A binder at this site had to solve two chemical problems at once: covering exposed leucine, valine and methionine side chains on a largely helical surface, and accommodating the carboxylates beside them, which are costly to strip of water. The target was a bacterial carrier domain-containing protein, and the binder was an antibody Fv. All structures and binding changes described here were predictions from a computational model, not observations.

Target sequence: MYQDKLRELLSKHGKLSVDAHGLETESDLYEAGLTSLTTVNLMLAIEDEFDVEFSDSMLSRKTFQSIGALCDALEELLD

Starting design: VH: EVQLVESGGGLVQPGGSLRLSCAASEFTFFKGIMSWVRQAPGKGLEWVSVILGDIFIAYADSVKGRFTISRDSSKNTLYLQMNSLRAEDTAVYYCARLKRRSLRQYWGQGTLVTVSS VL: DIQMTQPPSPLFASVGDRVTITCRASQSITIFEAWYQQKPGKAPKLLIYKTSELDSGVPSRFSGSGSETEFTLTISSLQPDDFATYYCQQGFLYPGTFGQGTKVEIK

Structure prediction before any mutation:
Amino acid sequence: MYQDKLRELLSKHGKLSVDAHGLETESDLYEAGLTSLTTVNLMLAIEDEFDVEFSDSMLSRKTFQSIGALCDALEELLD
Amino acid sequence: EVQLVESGGGLVQPGGSLRLSCAASEFTFFKGIMSWVRQAPGKGLEWVSVILGDIFIAYADSVKGRFTISRDSSKNTLYLQMNSLRAEDTAVYYCARLKRRSLRQYWGQGTLVTVSS
Amino acid sequence: DIQMTQPPSPLFASVGDRVTITCRASQSITIFEAWYQQKPGKAPKLLIYKTSELDSGVPSRFSGSGSETEFTLTISSLQPDDFATYYCQQGFLYPGTFGQGTKVEIK
Repeated sequence: MYQDKLRELLSKHGKLSVDAHGLETESDLYEAGLTSLTTVNLMLAIEDEFDVEFSDSMLSRKTFQSIGALCDALEELLD
Repeated sequence: EVQLVESGGGLVQPGGSLRLSCAASEFTFFKGIMSWVRQAPGKGLEWVSVILGDIFIAYADSVKGRFTISRDSSKNTLYLQMNSLRAEDTAVYYCARLKRRSLRQYWGQGTLVTVSS
Repeated sequence: DIQMTQPPSPLFASVGDRVTITCRASQSITIFEAWYQQKPGKAPKLLIYKTSELDSGVPSRFSGSGSETEFTLTISSLQPDDFATYYCQQGFLYPGTFGQGTKVEIK
């Protein structure tokens, strides 16, 4: 549902070592090059794009571990 | 209005240490992105460090390994532990908060750190 | 890092002038650009965020425009209180880098 936009944001903000459009949904984003700094950047971009705010419990590495995890978080926030 | 108040600056010799504090009275740090930004005398503004939550932390290359950003949520206070200080670290240090969603930034008044023999 | 470039200081102007300060980004930052005013001995004061949004309490003579890589701060009629140094900042990617500053001085 949100994957195309998330891949676009990852391409702009993630500074990944690979093309985000080619990543599997469950691929580990930190192995693909995501860092603490680019996680902050990605989080801000997602919040602006989807008009959401990640909860305190969502501010964890697990939430940003994969495109699938980000989709799950967005489904919860947009419900 | 959000108020940020820095403290802990002073004169220190090269190789020394200082701990800066930033107190906030009107918000919870967990909901904001907190940064340290510095300005050397007569120079521009330089980002130093950022923290989001407890685990997303980053530093400018010039301070990595020497400075540690942290916070105490029970006191609503941000810290910058500065070790192995160099003359080049002489600056006014500002804490800044980026409010999520609005993306407005709030700044403290700064605290001066002077590193000289 | 994204570099932000401003015109050389100082920029000389008189009260009543229309003053324009430009800022260029080394890559697209979309609209995530801000302007700050700083006076000697004081912290930077936010004027404009997201390119064109006036911060609370900022006089309406200040305005911002631009997108992508080129941005402009405009002071429509310079007042005595406006002699200061102005910094642009990109907020697109951390670290949120600043221009080197443009000092507006009395002519």

Binder residues are marked HC (heavy chain) or LC (light chain), and unmarked residues belong to the target. Numbering runs sequentially along each chain.

At the start, HC L52 and HC F56 in CDR-H2 covered a patch that included target V40, M43, L59 and F64. In CDR-H3, HC R100 and HC R101 met the acidic E47, D51 and E53, while CDR-L3 lay against H13 and the helix around N41. Each round was compared with the baseline, the best design up to that point.

## Round 1: HC L52E/LC Y94F

Variant HC L52E/LC Y94F gave a large loss in predicted affinity. HC L52 had rested against target V40, M43 and L59, while LC Y94 had touched L37, V40 and L44 and hydrogen-bonded through its backbone to N41. The variant could not be placed reliably on the target. A carboxylate among nonpolar side chains was a plausible cause, although this round could not separate the substitutions.

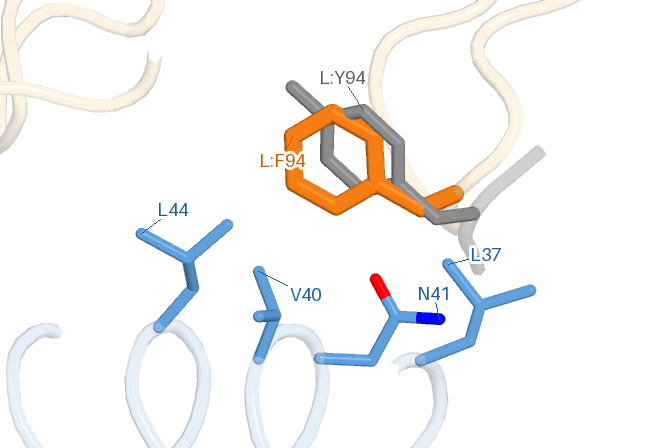
LC Y94F near target L37, V40, N41 and L44, with the old side chain gray, the new one orange and target residues blue. Only one of the repeated predictions is pictured each time, with dashes for its possible hydrogen bonds; the discussion ignores those that don't recur across predictions.

## Round 2: HC F30G/A58N

For the HC F30G/A58N variant, modelled binding was much worse. HC F30 had only grazed target D56 and L59, and glycine grazed D56 alone. HC N58 lost the alanine's contact with L37. The binder shifted, taking HC I33 off L44 and moving HC F56 from T39 and L59 toward L37 and V40. Either a more flexible CDR-H1 or a polar amide beside L37 could have been responsible.

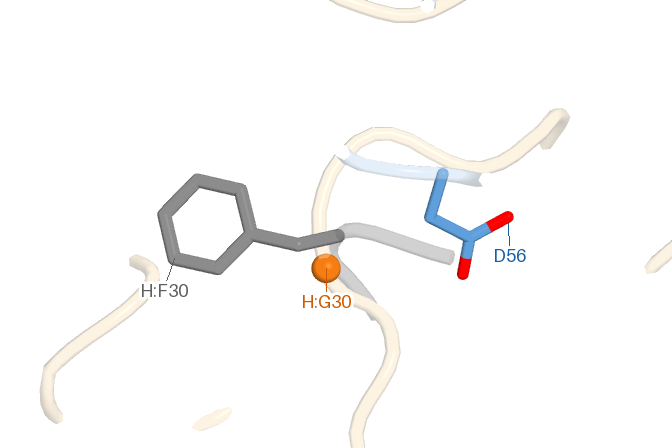
HC F30G near target D56, with the old binder laid onto the new pose.

## Round 3: HC I55L

HC I55L, compared with the baseline, was predicted to reduce affinity sharply. Isoleucine had sat against target S60, whereas leucine merely brushed S36, S60 and R61. These side chains are isomers, so local fit seemed a likelier cause than hydrophobicity, but the small change in contacts did not explain so large a loss.

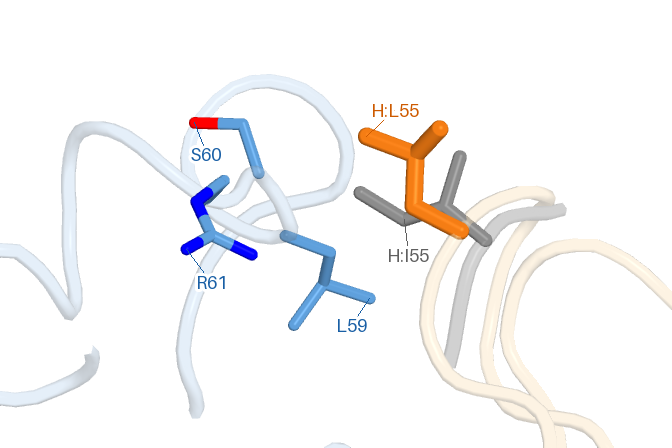
HC I55L beside target L59, S60 and R61.

## Round 4: HC I33L/LC L93V

HC I33L/LC L93V was worth a look because it improved predicted binding, and it became the baseline. Both positions kept their partners, HC L33 meeting target L44 and LC V93 meeting N41. Elsewhere, LC F32 gained contact with D48 and LC Y94 left L37. The reshaped aliphatic side chains may have let the surfaces settle together better, though neither could be credited alone.

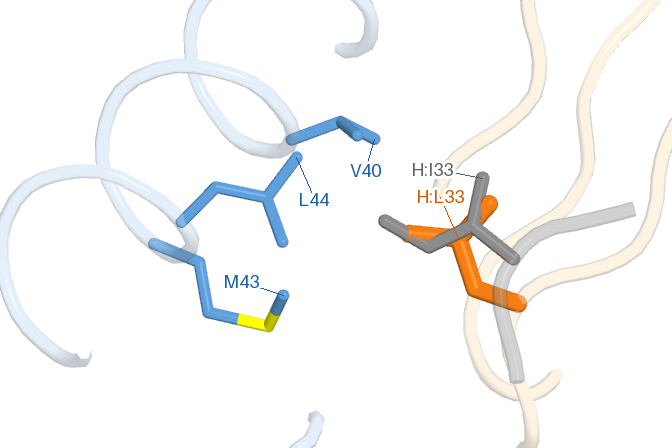
HC I33L beside target V40, M43 and L44.

## Round 5: LC Y94F

Bearing the LC Y94F substitution, the binder was expected to bind less strongly. The backbone hydrogen bond to target N41 survived, but the ring traded V40 and L44 for L37, and LC V93 lost touch with N41. Since phenylalanine lacks only the hydroxyl, that group probably helped position the ring, even without a hydrogen bond of its own to the target.

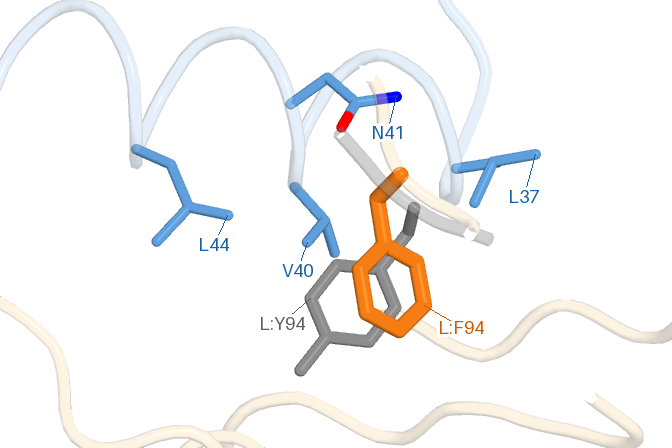
LC Y94F among target L37, V40, N41 and L44.

## Round 6: HC R101K/LC F32Y

The thing to know about HC R101K/LC F32Y was that it left the predicted interaction about the same, so the baseline stood. Lysine kept the salt bridge to target D51 and lay against V52 instead of D51 and E53. LC Y32 added a hydrogen bond to D48. Such a bond may only repay the cost of displacing water, or the substitutions may have offset each other.

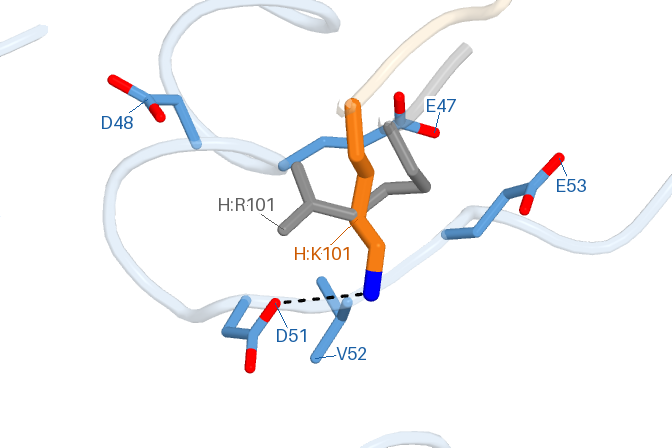
HC R101K near target E47, D48, D51, V52 and E53.

## Round 7: HC F56L/R100N

Variant HC F56L/R100N brought a steep drop in predicted affinity. HC F56 had contacted target T39, L59, S60, R61 and F64; in a shifted pose, leucine reached S36 and V40 instead. HC R100 had formed salt bridges with E47 and E53 and a hydrogen bond to the F54 backbone, whereas the short, neutral asparagine only skimmed L44. Both the lost aromatic surface and the lost charge could have contributed.

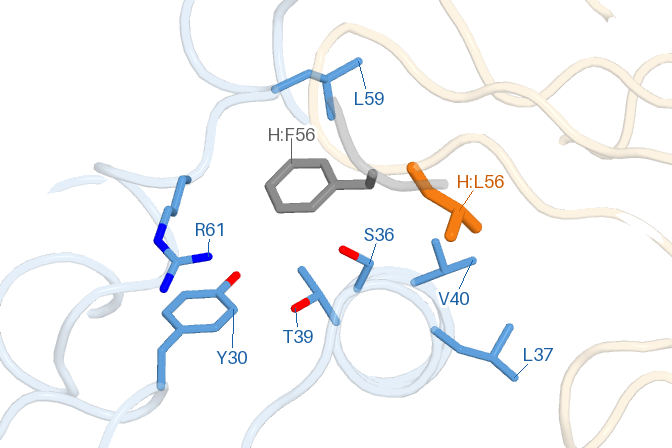
HC F56L with nearby target residues including S36, T39, V40, L59 and R61.

## Round 8: HC R100K

For the HC R100K variant, computed binding was worse. Lysine gave up the arginine's contacts with target M43, E47, E53 and F54 and paired with D51, which HC R101 then lost. Positive charge alone was apparently insufficient. Arginine's flat guanidinium can donate hydrogen bonds in several directions over a wider span than lysine's amine.

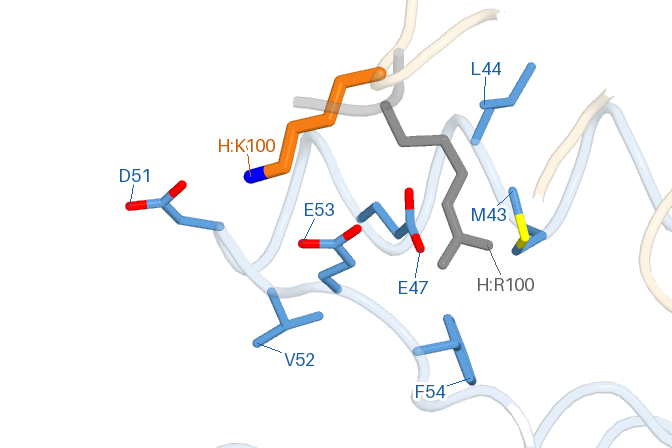
HC R100K with target residues including M43, E47, D51, E53 and F54.

## Round 9: HC L52F/LC F92A

Relative to the baseline, HC L52F/LC F92A was predicted to lower affinity greatly. HC F52 still met target V40, M43 and L59. LC A92 lost the ring's contact with H13 and scarcely reached N41, and LC F32 came away from D48. Lost light-chain packing offered one explanation, but crowding by the larger HC F52 could not be excluded.

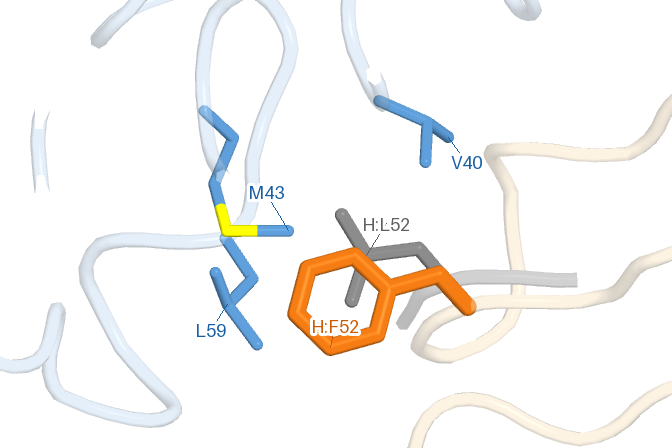
HC L52F against target V40, M43 and L59.

## Round 10: HC L103R

HC L103R deserved attention because it improved modelled binding, and it was carried forward. Leucine had made no lasting contact with the target. Arginine formed a salt bridge with D48 and lay against L44, which HC L98 no longer touched. It seemed well suited to this boundary, offering a hydrocarbon stem to the nonpolar surface and a charged tip to the neighbouring acid.

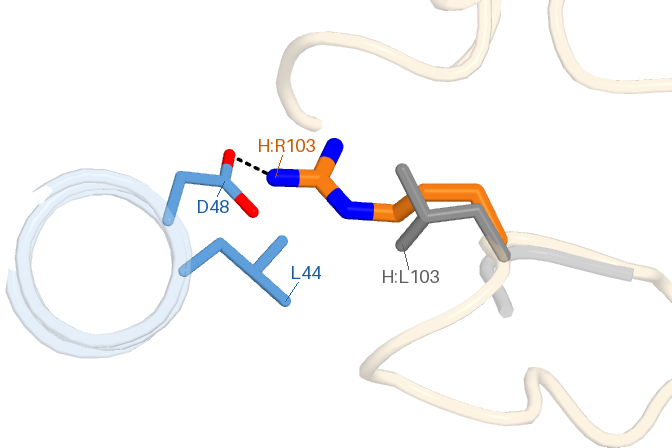
HC L103R beside target L44 and D48.

## Round 11: HC L33I

With the HC L33I substitution, the binder was predicted to bind about as strongly, and the baseline kept leucine. Isoleucine held on to target L44 but not V40, while HC L98 regained L44 and HC F56 lost L59. Either isomer evidently served here. This hinted that LC L93V had mattered in round 4, although the background had since changed.

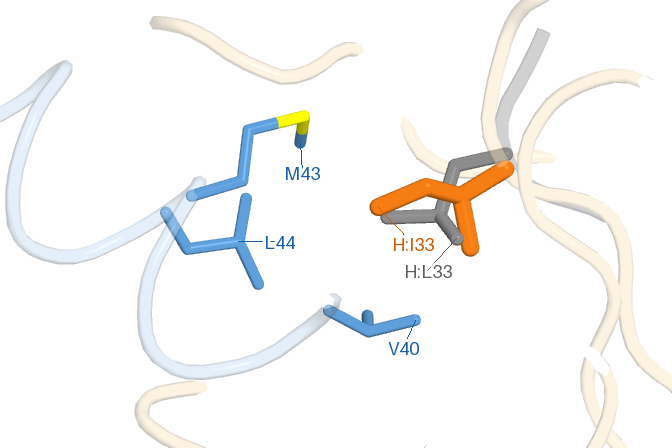
HC L33I near target V40, M43 and L44.

## Round 12: HC F56P

The main point about HC F56P was that it severely weakened the computed interaction. Phenylalanine had spanned target S36, T39, L59, S60, R61 and F64, but proline found no stable partner. HC L52 lost M43 and L59, HC I55 lost S60, and HC I57 moved onto S36, L37 and V40. Besides removing the aromatic ring, proline probably distorted CDR-H2 by restricting its backbone.

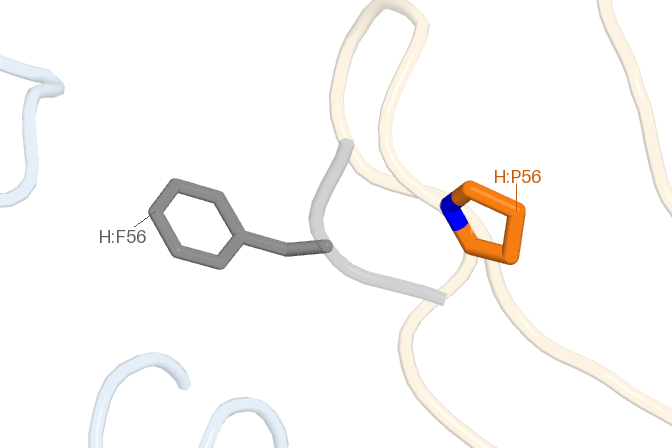
HC F56P, with the old binder laid onto the new pose and no target residue close enough to draw.

## Round 13: HC F56E/R101Y

Variant HC F56E/R101Y showed a large predicted affinity loss. No dependable pose emerged, so only the old contacts could guide interpretation. Glutamate put a charge where the HC F56 ring had packed, and tyrosine removed the charge with which HC R101 had paired with target D48 and D51. Either mismatch might have sufficed.

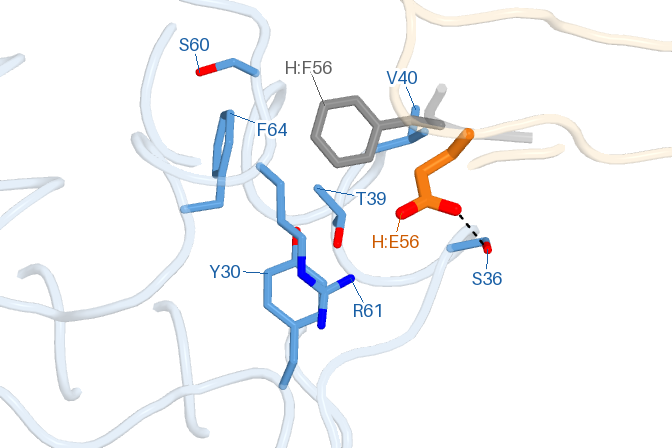
HC F56E with target residues including S36, T39, S60, R61 and F64.

## Round 14: HC L52D

For the HC L52D variant, predicted binding was far worse. Leucine had nestled against target V40, M43 and L59, and with aspartate the binder's position became uncertain. This single substitution supported the suspicion from round 1: an acid here would probably have to shed water against side chains that offer neither a countercharge nor good hydrogen bonds.

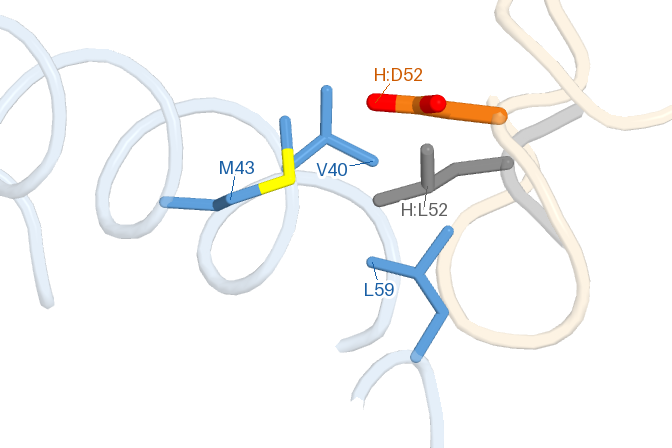
HC L52D near target V40, M43 and L59, with the variant laid onto the earlier design's pose.

## Round 15: HC I55E/LC G91L

HC I55E/LC G91L was predicted to enhance affinity over the baseline, and both substitutions were kept. HC E55 stayed against target S60 and made a hydrogen bond to the R61 backbone, which an isoleucine side chain cannot do. LC L91, like the glycine before it, had no persistent target contact, and HC L33 and LC Y94 both left V40. The new bond was the visible candidate for the gain, but an indirect effect of LC L91 on its loop remained possible.

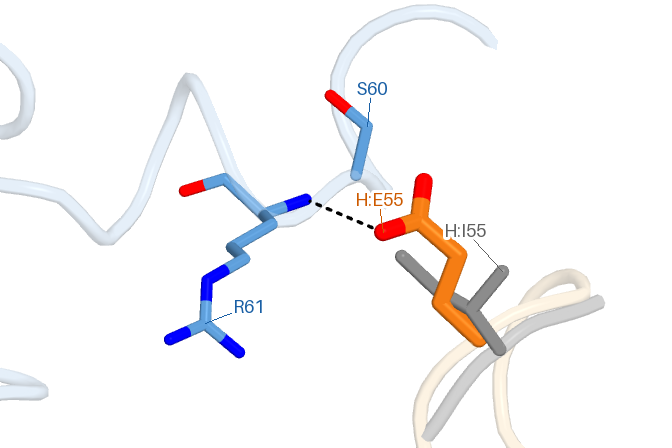
HC I55E beside target S60 and R61.

## Round 16: HC R101I/LC P95D

HC R101I/LC P95D was instructive because it badly impaired modelled binding. HC R101 had formed salt bridges with target D48 and D51 and hydrogen bonds to the backbone of E47 and V52, none of which an aliphatic side chain could supply. LC P95 had hardly reached L37, but may have shaped CDR-L3. Without a trustworthy pose, both explanations remained inferences.

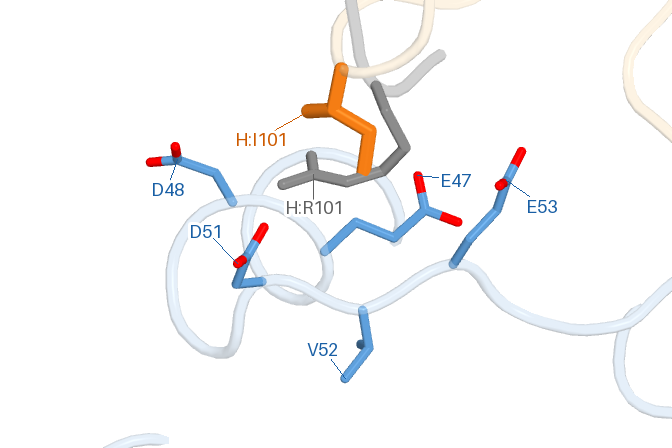
HC R101I near target E47, D48, D51, V52 and E53.

## Round 17: HC L33Y/LC F32W

Carrying HC L33Y/LC F32W, the binder was expected to bind much less strongly. HC Y33 reached target M43 as well as L44, LC W32 added a hydrogen bond to D48, and HC K99 paired with E53. However, HC R100 lost its packing against M43 and E53, and HC F56 left S36. The bulkier rings may have gained their contacts at the expense of more valuable ones.

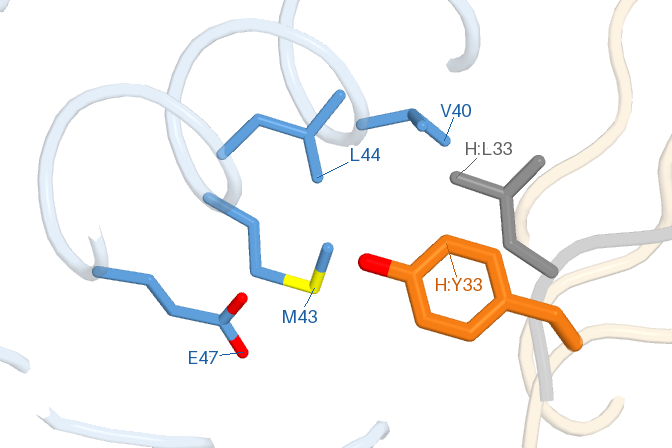
HC L33Y among target V40, M43, L44 and E47.

## What the predictions favored

The best design came from round 15 and carried HC I33L/I55E/L103R and LC G91L/L93V. It was predicted to bind far better than the start, with a confidently modelled interface.

Final design: VH: EVQLVESGGGLVQPGGSLRLSCAASEFTFFKGLMSWVRQAPGKGLEWVSVILGDEFIAYADSVKGRFTISRDSSKNTLYLQMNSLRAEDTAVYYCARLKRRSRRQYWGQGTLVTVSS VL: DIQMTQPPSPLFASVGDRVTITCRASQSITIFEAWYQQKPGKAPKLLIYKTSELDSGVPSRFSGSGSETEFTLTISSLQPDDFATYYCQQLFVYPGTFGQGTKVEIK

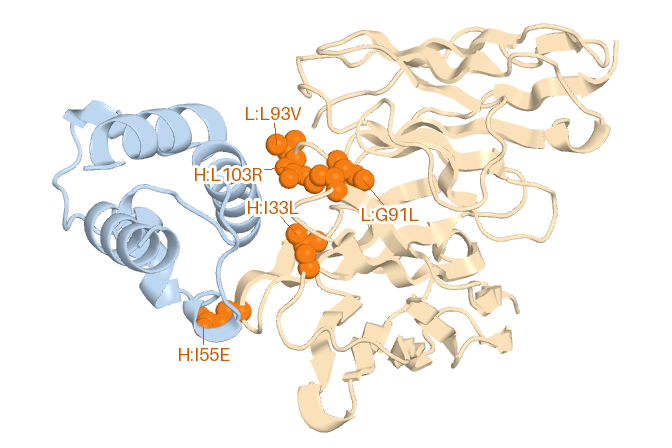
The whole final complex, with the target pale blue, the binder pale orange and side chains that differ from the start as orange spheres.

On the nonpolar patch, the predictions favored leucine at HC 52 against target V40, M43 and L59, and phenylalanine at HC 56 against T39, S60, R61 and F64. Leucine or isoleucine at HC 33 covered L44. The favored light chain kept tyrosine at LC 94 and valine at LC 93 beside N41, and phenylalanine at LC 92 against H13.

On the acidic stretch, they favored arginines: HC R100 for E47 and E53, HC R101 for D48 and D51, and HC R103 across L44 and D48. Lysine fell short at HC 100 but was tolerated at HC 101 alongside LC F32Y. Glutamate at HC 55, within reach of the R61 backbone, was favored in company with LC G91L.

The clearest things to avoid were an acid at HC 52, leucine at HC 55, proline at HC 56 and loss of the LC Y94 hydroxyl. Paired substitutions also argued against other nonaromatic residues at HC 56, neutral residues at HC 100 or HC 101, and enlarging HC 33 and LC 32 together. Overall, the predictions favored closely fitted hydrophobic side chains on the nonpolar patch, with arginines reaching the acids beside it.